# Reading the substitutions in a nanobody against a Bryobacterales protein

The target is a putative restriction endonuclease domain-containing protein from Bryobacterales, possibly just one domain of it.

Target sequence: MDASDPDQYLRGAPELVIEVKSPSNTRRQLQELAALCLANGALEFWIVDPDASNVSVVRAEGSAVVYASGSCIPLAPFRGGELAVDEIFG

Starting nanobody, numbered sequentially along the chain: QVQLVESGGGLVQAGGSLTLSCVASGRTSSILGVGWFRQAPGKEREFVAAITWSLGFPNYADSVKGRFTISRDDAKNTVYLQMNSLKPEETAVYYCAAQGSTYDPGSEGLYDYWGQGTQVTVSS

The predicted pose of the binder on its target:
Amino acid sequence: MDASDPDQYLRGAPELVIEVKSPSNTRRQLQELAALCLANGALEFWIVDPDASNVSVVRAEGSAVVYASGSCIPLAPFRGGELAVDEIFG
Amino acid sequence: QVQLVESGGGLVQAGGSLTLSCVASGRTSSILGVGWFRQAPGKEREFVAAITWSLGFPNYADSVKGRFTISRDDAKNTVYLQMNSLKPEETAVYYCAAQGSTYDPGSEGLYDYWGQGTQVTVSS
């Protein structure tokens, strides 16, 4: 029910881009990818960090928020509701 | 437990530059982000800038964008605030603070750990 809504994809550029951090990703590479995606129409860019068990949500307006274990990520820009971080990693 | 120690405050002329440092120690792996706040005499403490700990995404108050730069030294558990083009109204005690439970950079009440503060005085 998250970014997989096919009607949103059919309307053009992806509104939510999700990257899973790997050991090969540098901090600079992830920052540059976030900026590129947000400049090209994404509403949010998420970086899922399996080692830290958190999700960094970078938004087009330039803010970043980090959701750690025990918290929930709002899905308001998409279809509403929320996604528990523990469900991503559990 | 996280301890934060600020340094780098001092007296500077209007238009000048100053770099503040915030060294974190203790359980630094639990830090989600570090921010800077400032409090001028007779005013409420206000947000200046913050940076996510792991990935270094910055956020700035509108009043300092383009003049201040926040950065993190990965090797030293240190966050820097480079302040350029300083104005007399930016005279304040500057505090370093860290969030360990939730990171929302402008939300003062979510910062769990606070430093003692460092005085910045900008003369006209």

All structures and binding effects here are computational predictions, and none was measured in a laboratory.

## T52→V + F57→Y

What happens when CDR2 loses one hydroxyl and gains another? Predicted affinity falls. In the starting nanobody, T52 rests on the target's V66, while F57 lies against target Q31, A34, I47, V58 and A64. The variant cannot be placed on the target reliably. Burying a tyrosine hydroxyl in that largely nonpolar patch may be costly, though either substitution could be responsible.

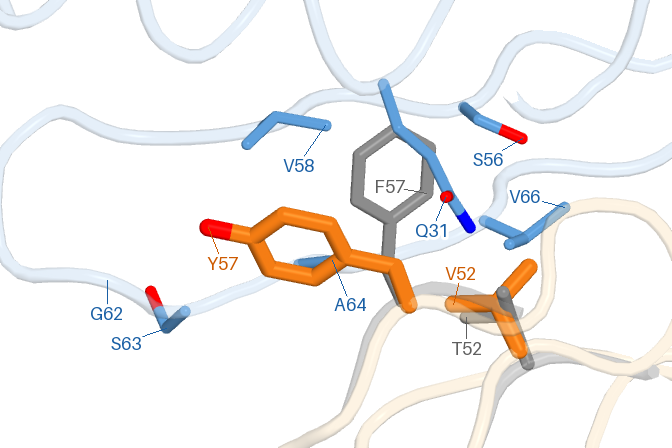
T52→V and F57→Y near target Q31, V58, A64 and V66, with old side chains gray, new ones orange and target residues blue. Each close-up shows one of several predicted models, with close polar atoms joined by dashes; the description keeps to bonds found in a majority of the models.

## S54→D + G109→S

How does an acid in CDR2 fare alongside a serine in CDR3? This design is a better predicted binder and becomes the parent sequence. Binder S54 only grazed target R27 and D49, whereas D54 forms a backbone hydrogen bond to R27, despite sitting near the like-charged D49. Position 109 makes no lasting contact either way, so the aspartate is the likelier contributor, but it is not tested alone.

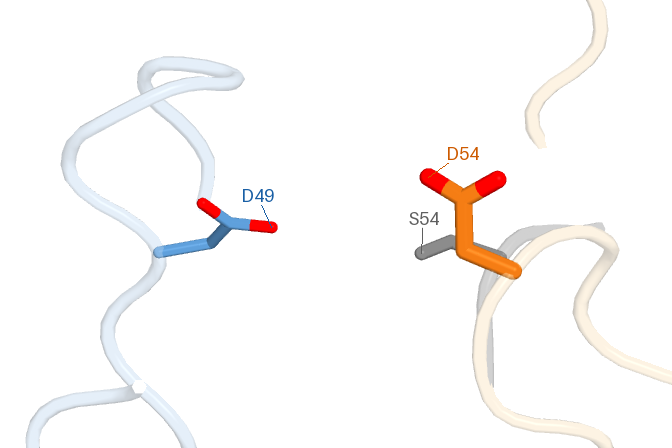
S54→D beside target D49.

## Y103→F

Does the hydroxyl on this CDR3 ring matter? Without it, predicted affinity rises sharply, and F103 is carried forward. Y103 lay across the target strand at A64, V65 and V66. Phenylalanine packs on V66 alone and keeps the backbone-to-backbone hydrogen bond to it.

Other binder residues now engage: T52 and N59 pack against target A64, and T102 hydrogen-bonds to the V66 backbone. The smaller, less polar side chain may let both loops settle more closely on the strand.

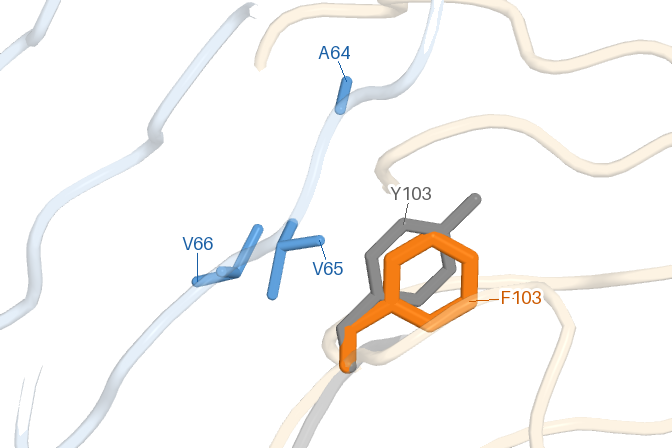
Y103→F along target A64, V65 and V66.

## G56→V + F103→K

Can CDR2 take a valine while CDR3 takes a lysine? The pair is expected to hurt badly. In the parent sequence, G56 makes a backbone hydrogen bond to target Q31 and F103 sits on target V66, but the variant finds no convincing binding mode. Valine may restrict a turn that needs glycine, and lysine would bring charge to a nonpolar surface.

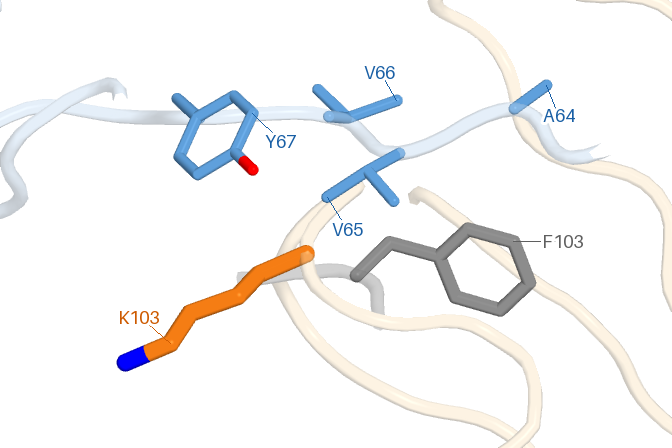
F103→K overlaid on the earlier design's pose, near target A64, V65, V66 and Y67.

## N59→L + F103→V

Would aliphatic side chains suit these CDR2 and CDR3 positions? The design underperforms in silico. Binder N59 packed on target S63 and A64 and hydrogen-bonded to the A64 backbone, which a leucine side chain cannot do. L59 merely brushes S63. V103 loses the hold on target V66, and binder P105 comes off V65, suggesting a looser grip all along the strand.

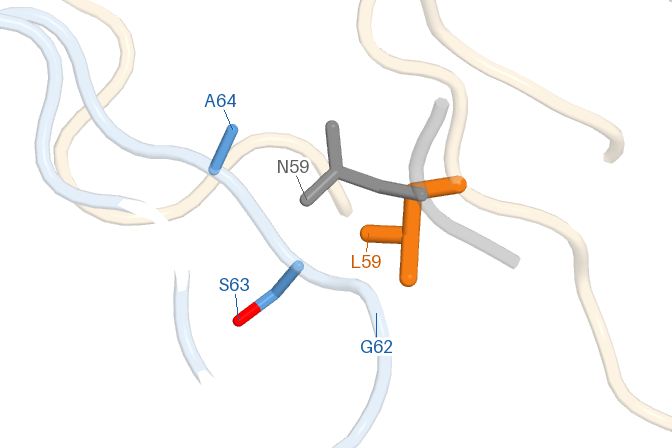
N59→L beside target G62, S63 and A64.

## L55→F + F57→I

What if CDR2 carries its aromatic ring at 55 instead of 57? The result is a much poorer predicted binder. F55 retains leucine's contacts with target L30, Q31 and I47 and also reaches K21 and R27. I57, however, holds only target V58 and A64, giving up Q31, A34 and I47. A salt bridge that binder D54 makes with target K21 in the parent sequence also disappears. The added bulk at 55 apparently cannot make up for these losses.

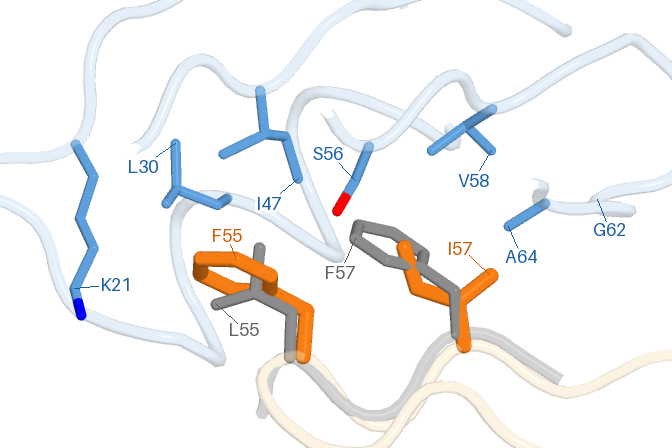
L55→F and F57→I among target K21, L30, I47, V58 and A64.

## D54→Q + G56→K

How does CDR2 respond to a more positive charge? It scores below the parent sequence. Binder Q54 keeps the backbone hydrogen bond to target R27 and avoids repelling D49, but loses the K21 salt bridge. K56 gives up glycine's bond to target Q31 and presses against the positively charged R27. Together, these changes suggest that this basic corner prefers an acidic partner.

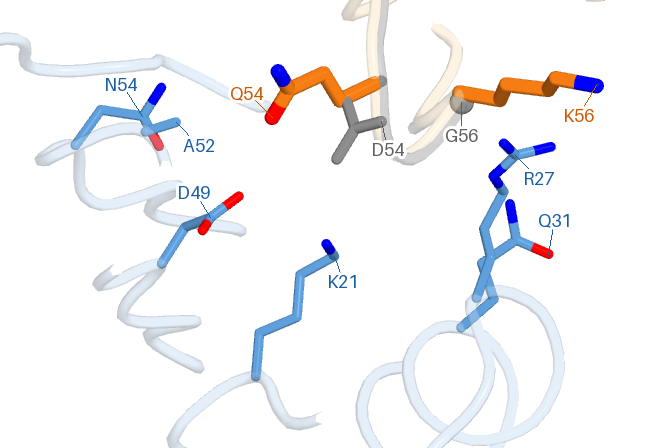
D54→Q and G56→K near target K21, R27, Q31 and D49.

## S101→A

Is this CDR3 serine's hydroxyl doing anything? Predicted affinity is essentially unchanged, and the parent sequence keeps S101. Serine and alanine both just skim target A68, so there seems to be little interaction to lose.

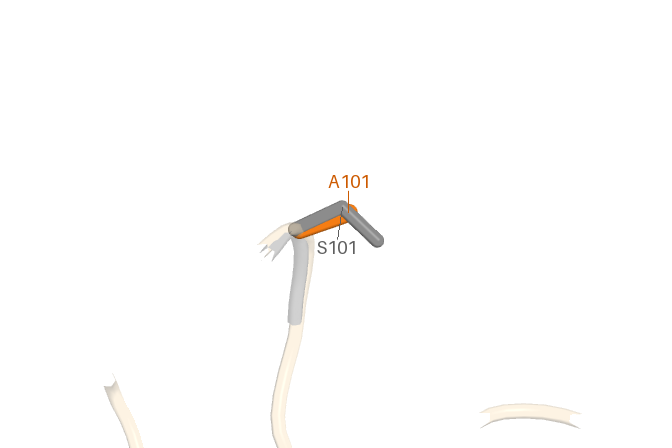
S101→A, with no target residue close enough to be drawn.

## S101→G + F103→V

What comes of shrinking two CDR3 side chains together? Predicted affinity drops. G101 loses its light touch on target A68, while V103 this time preserves the packing and backbone bond with V66. Binder T102 gains contacts with target Y67 and S71, but P105 leaves V65. The loop may have shifted unfavorably, although the contacts do not single out a cause.

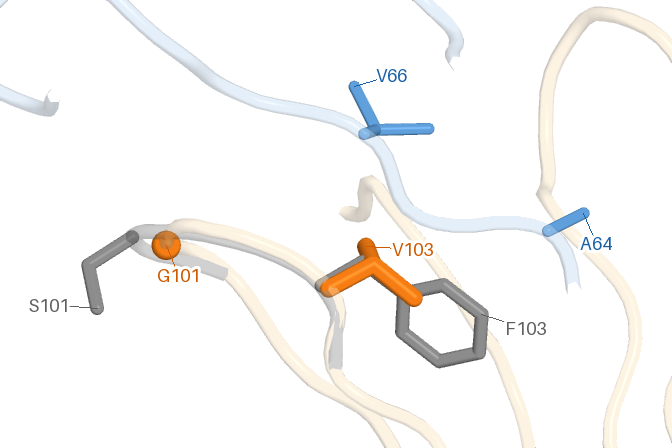
S101→G and F103→V near target A64 and V66.

## F57→I + S109→G

Does isoleucine work at 57 with L55 intact and CDR3's glycine restored at 109? This design scores far below the parent sequence. Of the target patch that F57 covered, I57 reaches only A64. Binder T52 loses its packing on that alanine, N59 loses its hydrogen bond there, and the D54 salt bridge to target K21 breaks. Position 109 still has no stable contact. Both designs with I57 suffer heavily, which points to the phenylalanine as an anchor for CDR2.

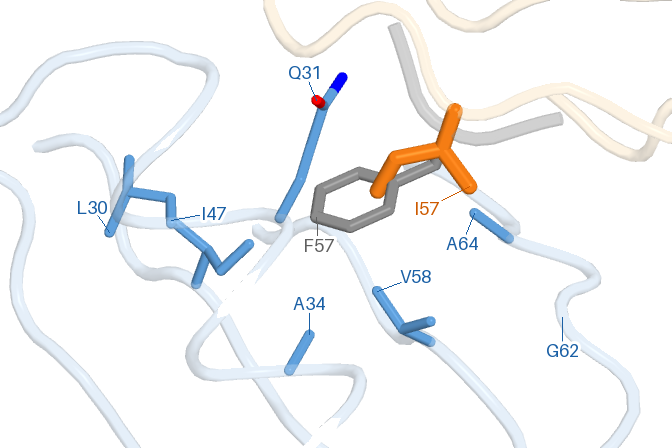
F57→I amid target Q31, A34, I47, V58 and A64.

## L55→G

How much depends on this CDR2 leucine? Removing its side chain is expected to hurt a great deal. L55 packed against L30 on the target's helix and I47 on a strand, with a backbone hydrogen bond to Q31. Glycine loses all of this, and binder T52 and N59 weaken their hold on target A64. New packing by binder L32 and D104 does not compensate, so the leucine probably both fills a hydrophobic space and steadies the loop.

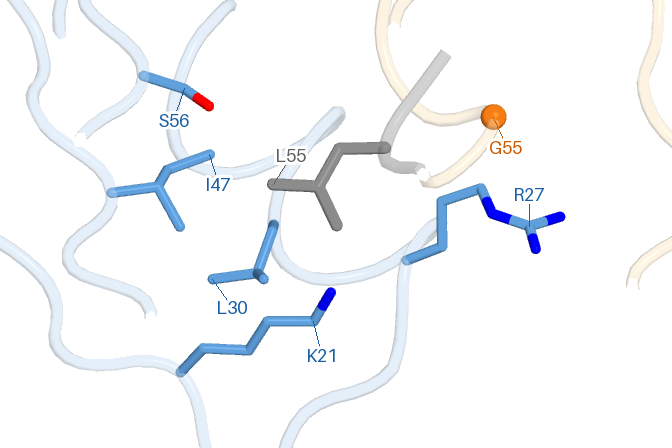
L55→G near target K21, R27, L30 and I47.

## G100→R + T102→G

What follows when one CDR3 position gives up glycine and another acquires it? The design outperforms the parent sequence in silico and replaces it. The contacts do not explain why: binder R100 has no persistent partner on the target, and G102 loses threonine's hydrogen bond to the target V66 backbone. A change in the loop's preferred shape is one possibility.

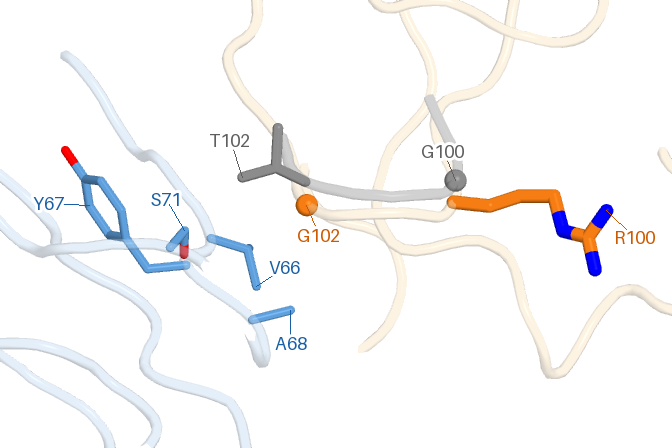
G100→R and T102→G near target V66, Y67, A68 and S71.

## P105→T

Can threonine stand in for the CDR3 proline? The substitution is expected to hurt. P105 packed on target V65, whereas T105 only grazes A64. Binder L32 gains contact with target V66, but N59 stops packing on A64. Proline probably supplies both a nonpolar surface and a rigid backbone here.

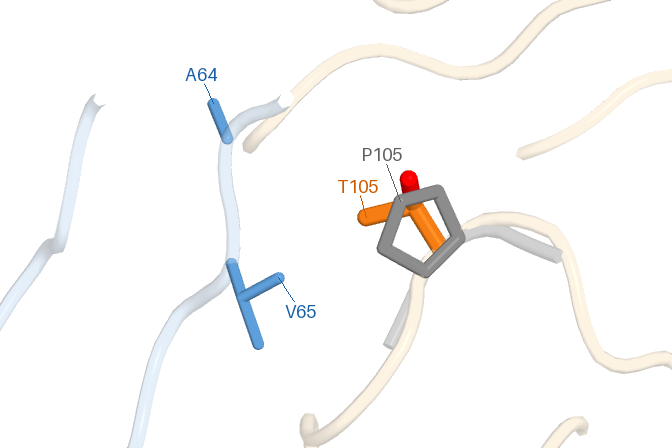
P105→T beside target A64 and V65.

## D104→E

Does a longer acid in CDR3 make a difference? It scores about level with the parent sequence, so D104 stays. Either side chain makes only glancing contact with target V65, which offers no charge to pair with.

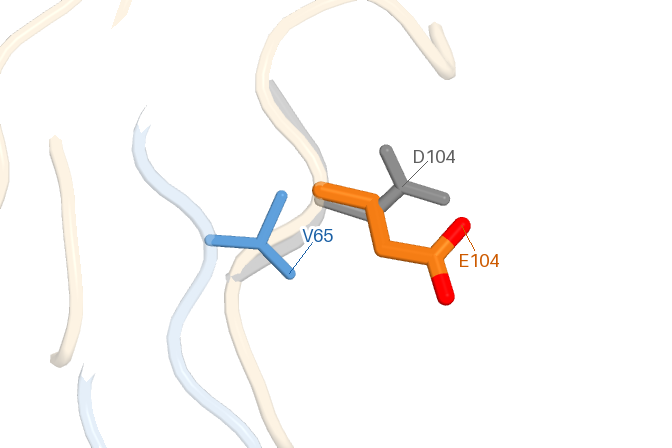
D104→E beside target V65.

## L55→I + F103→G

What about a leucine isomer in CDR2 with no side chain at 103 in CDR3? Predicted affinity holds roughly steady, and the parent sequence is retained. I55 reproduces leucine's contacts with target L30, Q31 and I47. G103 loses the packing on target V66 but keeps the backbone hydrogen bond, while binder L32 now packs on that valine. The ring at 103 thus seems dispensable in this setting, unless the two substitutions offset each other.

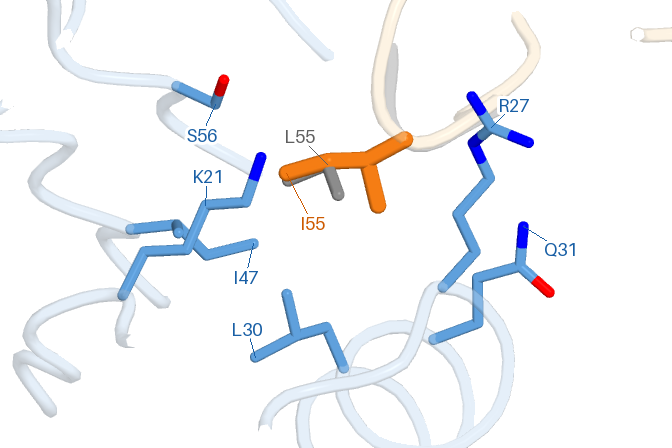
L55→I among target K21, R27, L30, Q31 and I47.

## S101→G + F103→W

How does CDR3 handle a larger ring with a glycine nearby? Predicted affinity falls steeply. W103 keeps the backbone bond and spreads over target A64, V65 and V66, much as the original tyrosine did. Meanwhile, G101 loses touch with target A68 and binder P105 leaves V65. The larger ring may crowd the strand, but G101 also appeared in an earlier losing design and could share the blame.

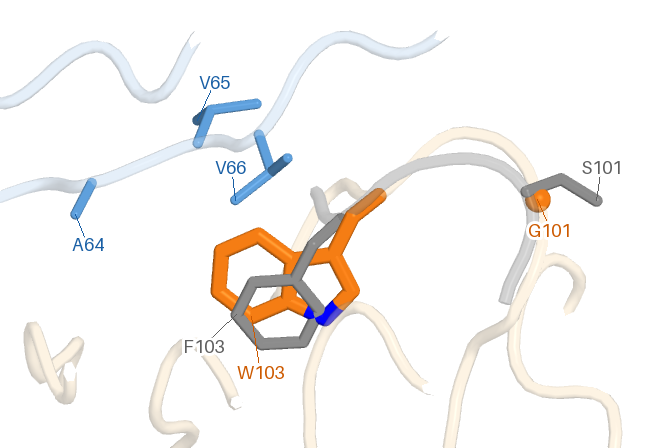
S101→G and F103→W along target A64, V65 and V66.

## What the predictions favor

The best design combines S54→D, G100→R, T102→G, Y103→F and G109→S. It is a far better predicted binder than the starting nanobody, with a confidently modelled interface.

Final sequence: QVQLVESGGGLVQAGGSLTLSCVASGRTSSILGVGWFRQAPGKEREFVAAITWDLGFPNYADSVKGRFTISRDDAKNTVYLQMNSLKPEETAVYYCAAQRSGFDPGSESLYDYWGQGTQVTVSS

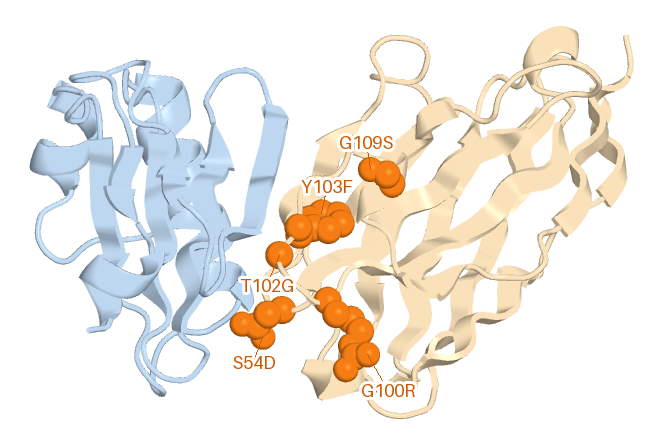
The final complex, with the target pale blue, the binder pale orange and side chains that differ from the start as orange spheres.

The predictions favor a hydrophobic core in CDR2: leucine or perhaps isoleucine at 55 against target L30 and I47, and phenylalanine at 57 spanning target Q31, A34, I47, V58 and A64. Nearby, target K21 and R27 appear to suit acids, supplied by binder D54 and the unchanged framework residue D74. Designs that replace binder G56 fare worse, though it is never changed alone.

Along the target's S63–V66 strand, the predictions favor backbone hydrogen bonding and compact packing. Binder N59 bonds to A64, T52 rests on A64 and V66, and P105 covers V65. Position 103 pairs its backbone with V66, and phenylalanine clearly beats tyrosine there. Conservative substitutions at binder 101 and 104 matter little.

The main things to avoid are losing the side chain at 55 or the proline at 105. Substitutions tested only in pairs also argue against giving up F57 or N59, adding positive charge beside target R27, and placing a charged or oversized residue at 103.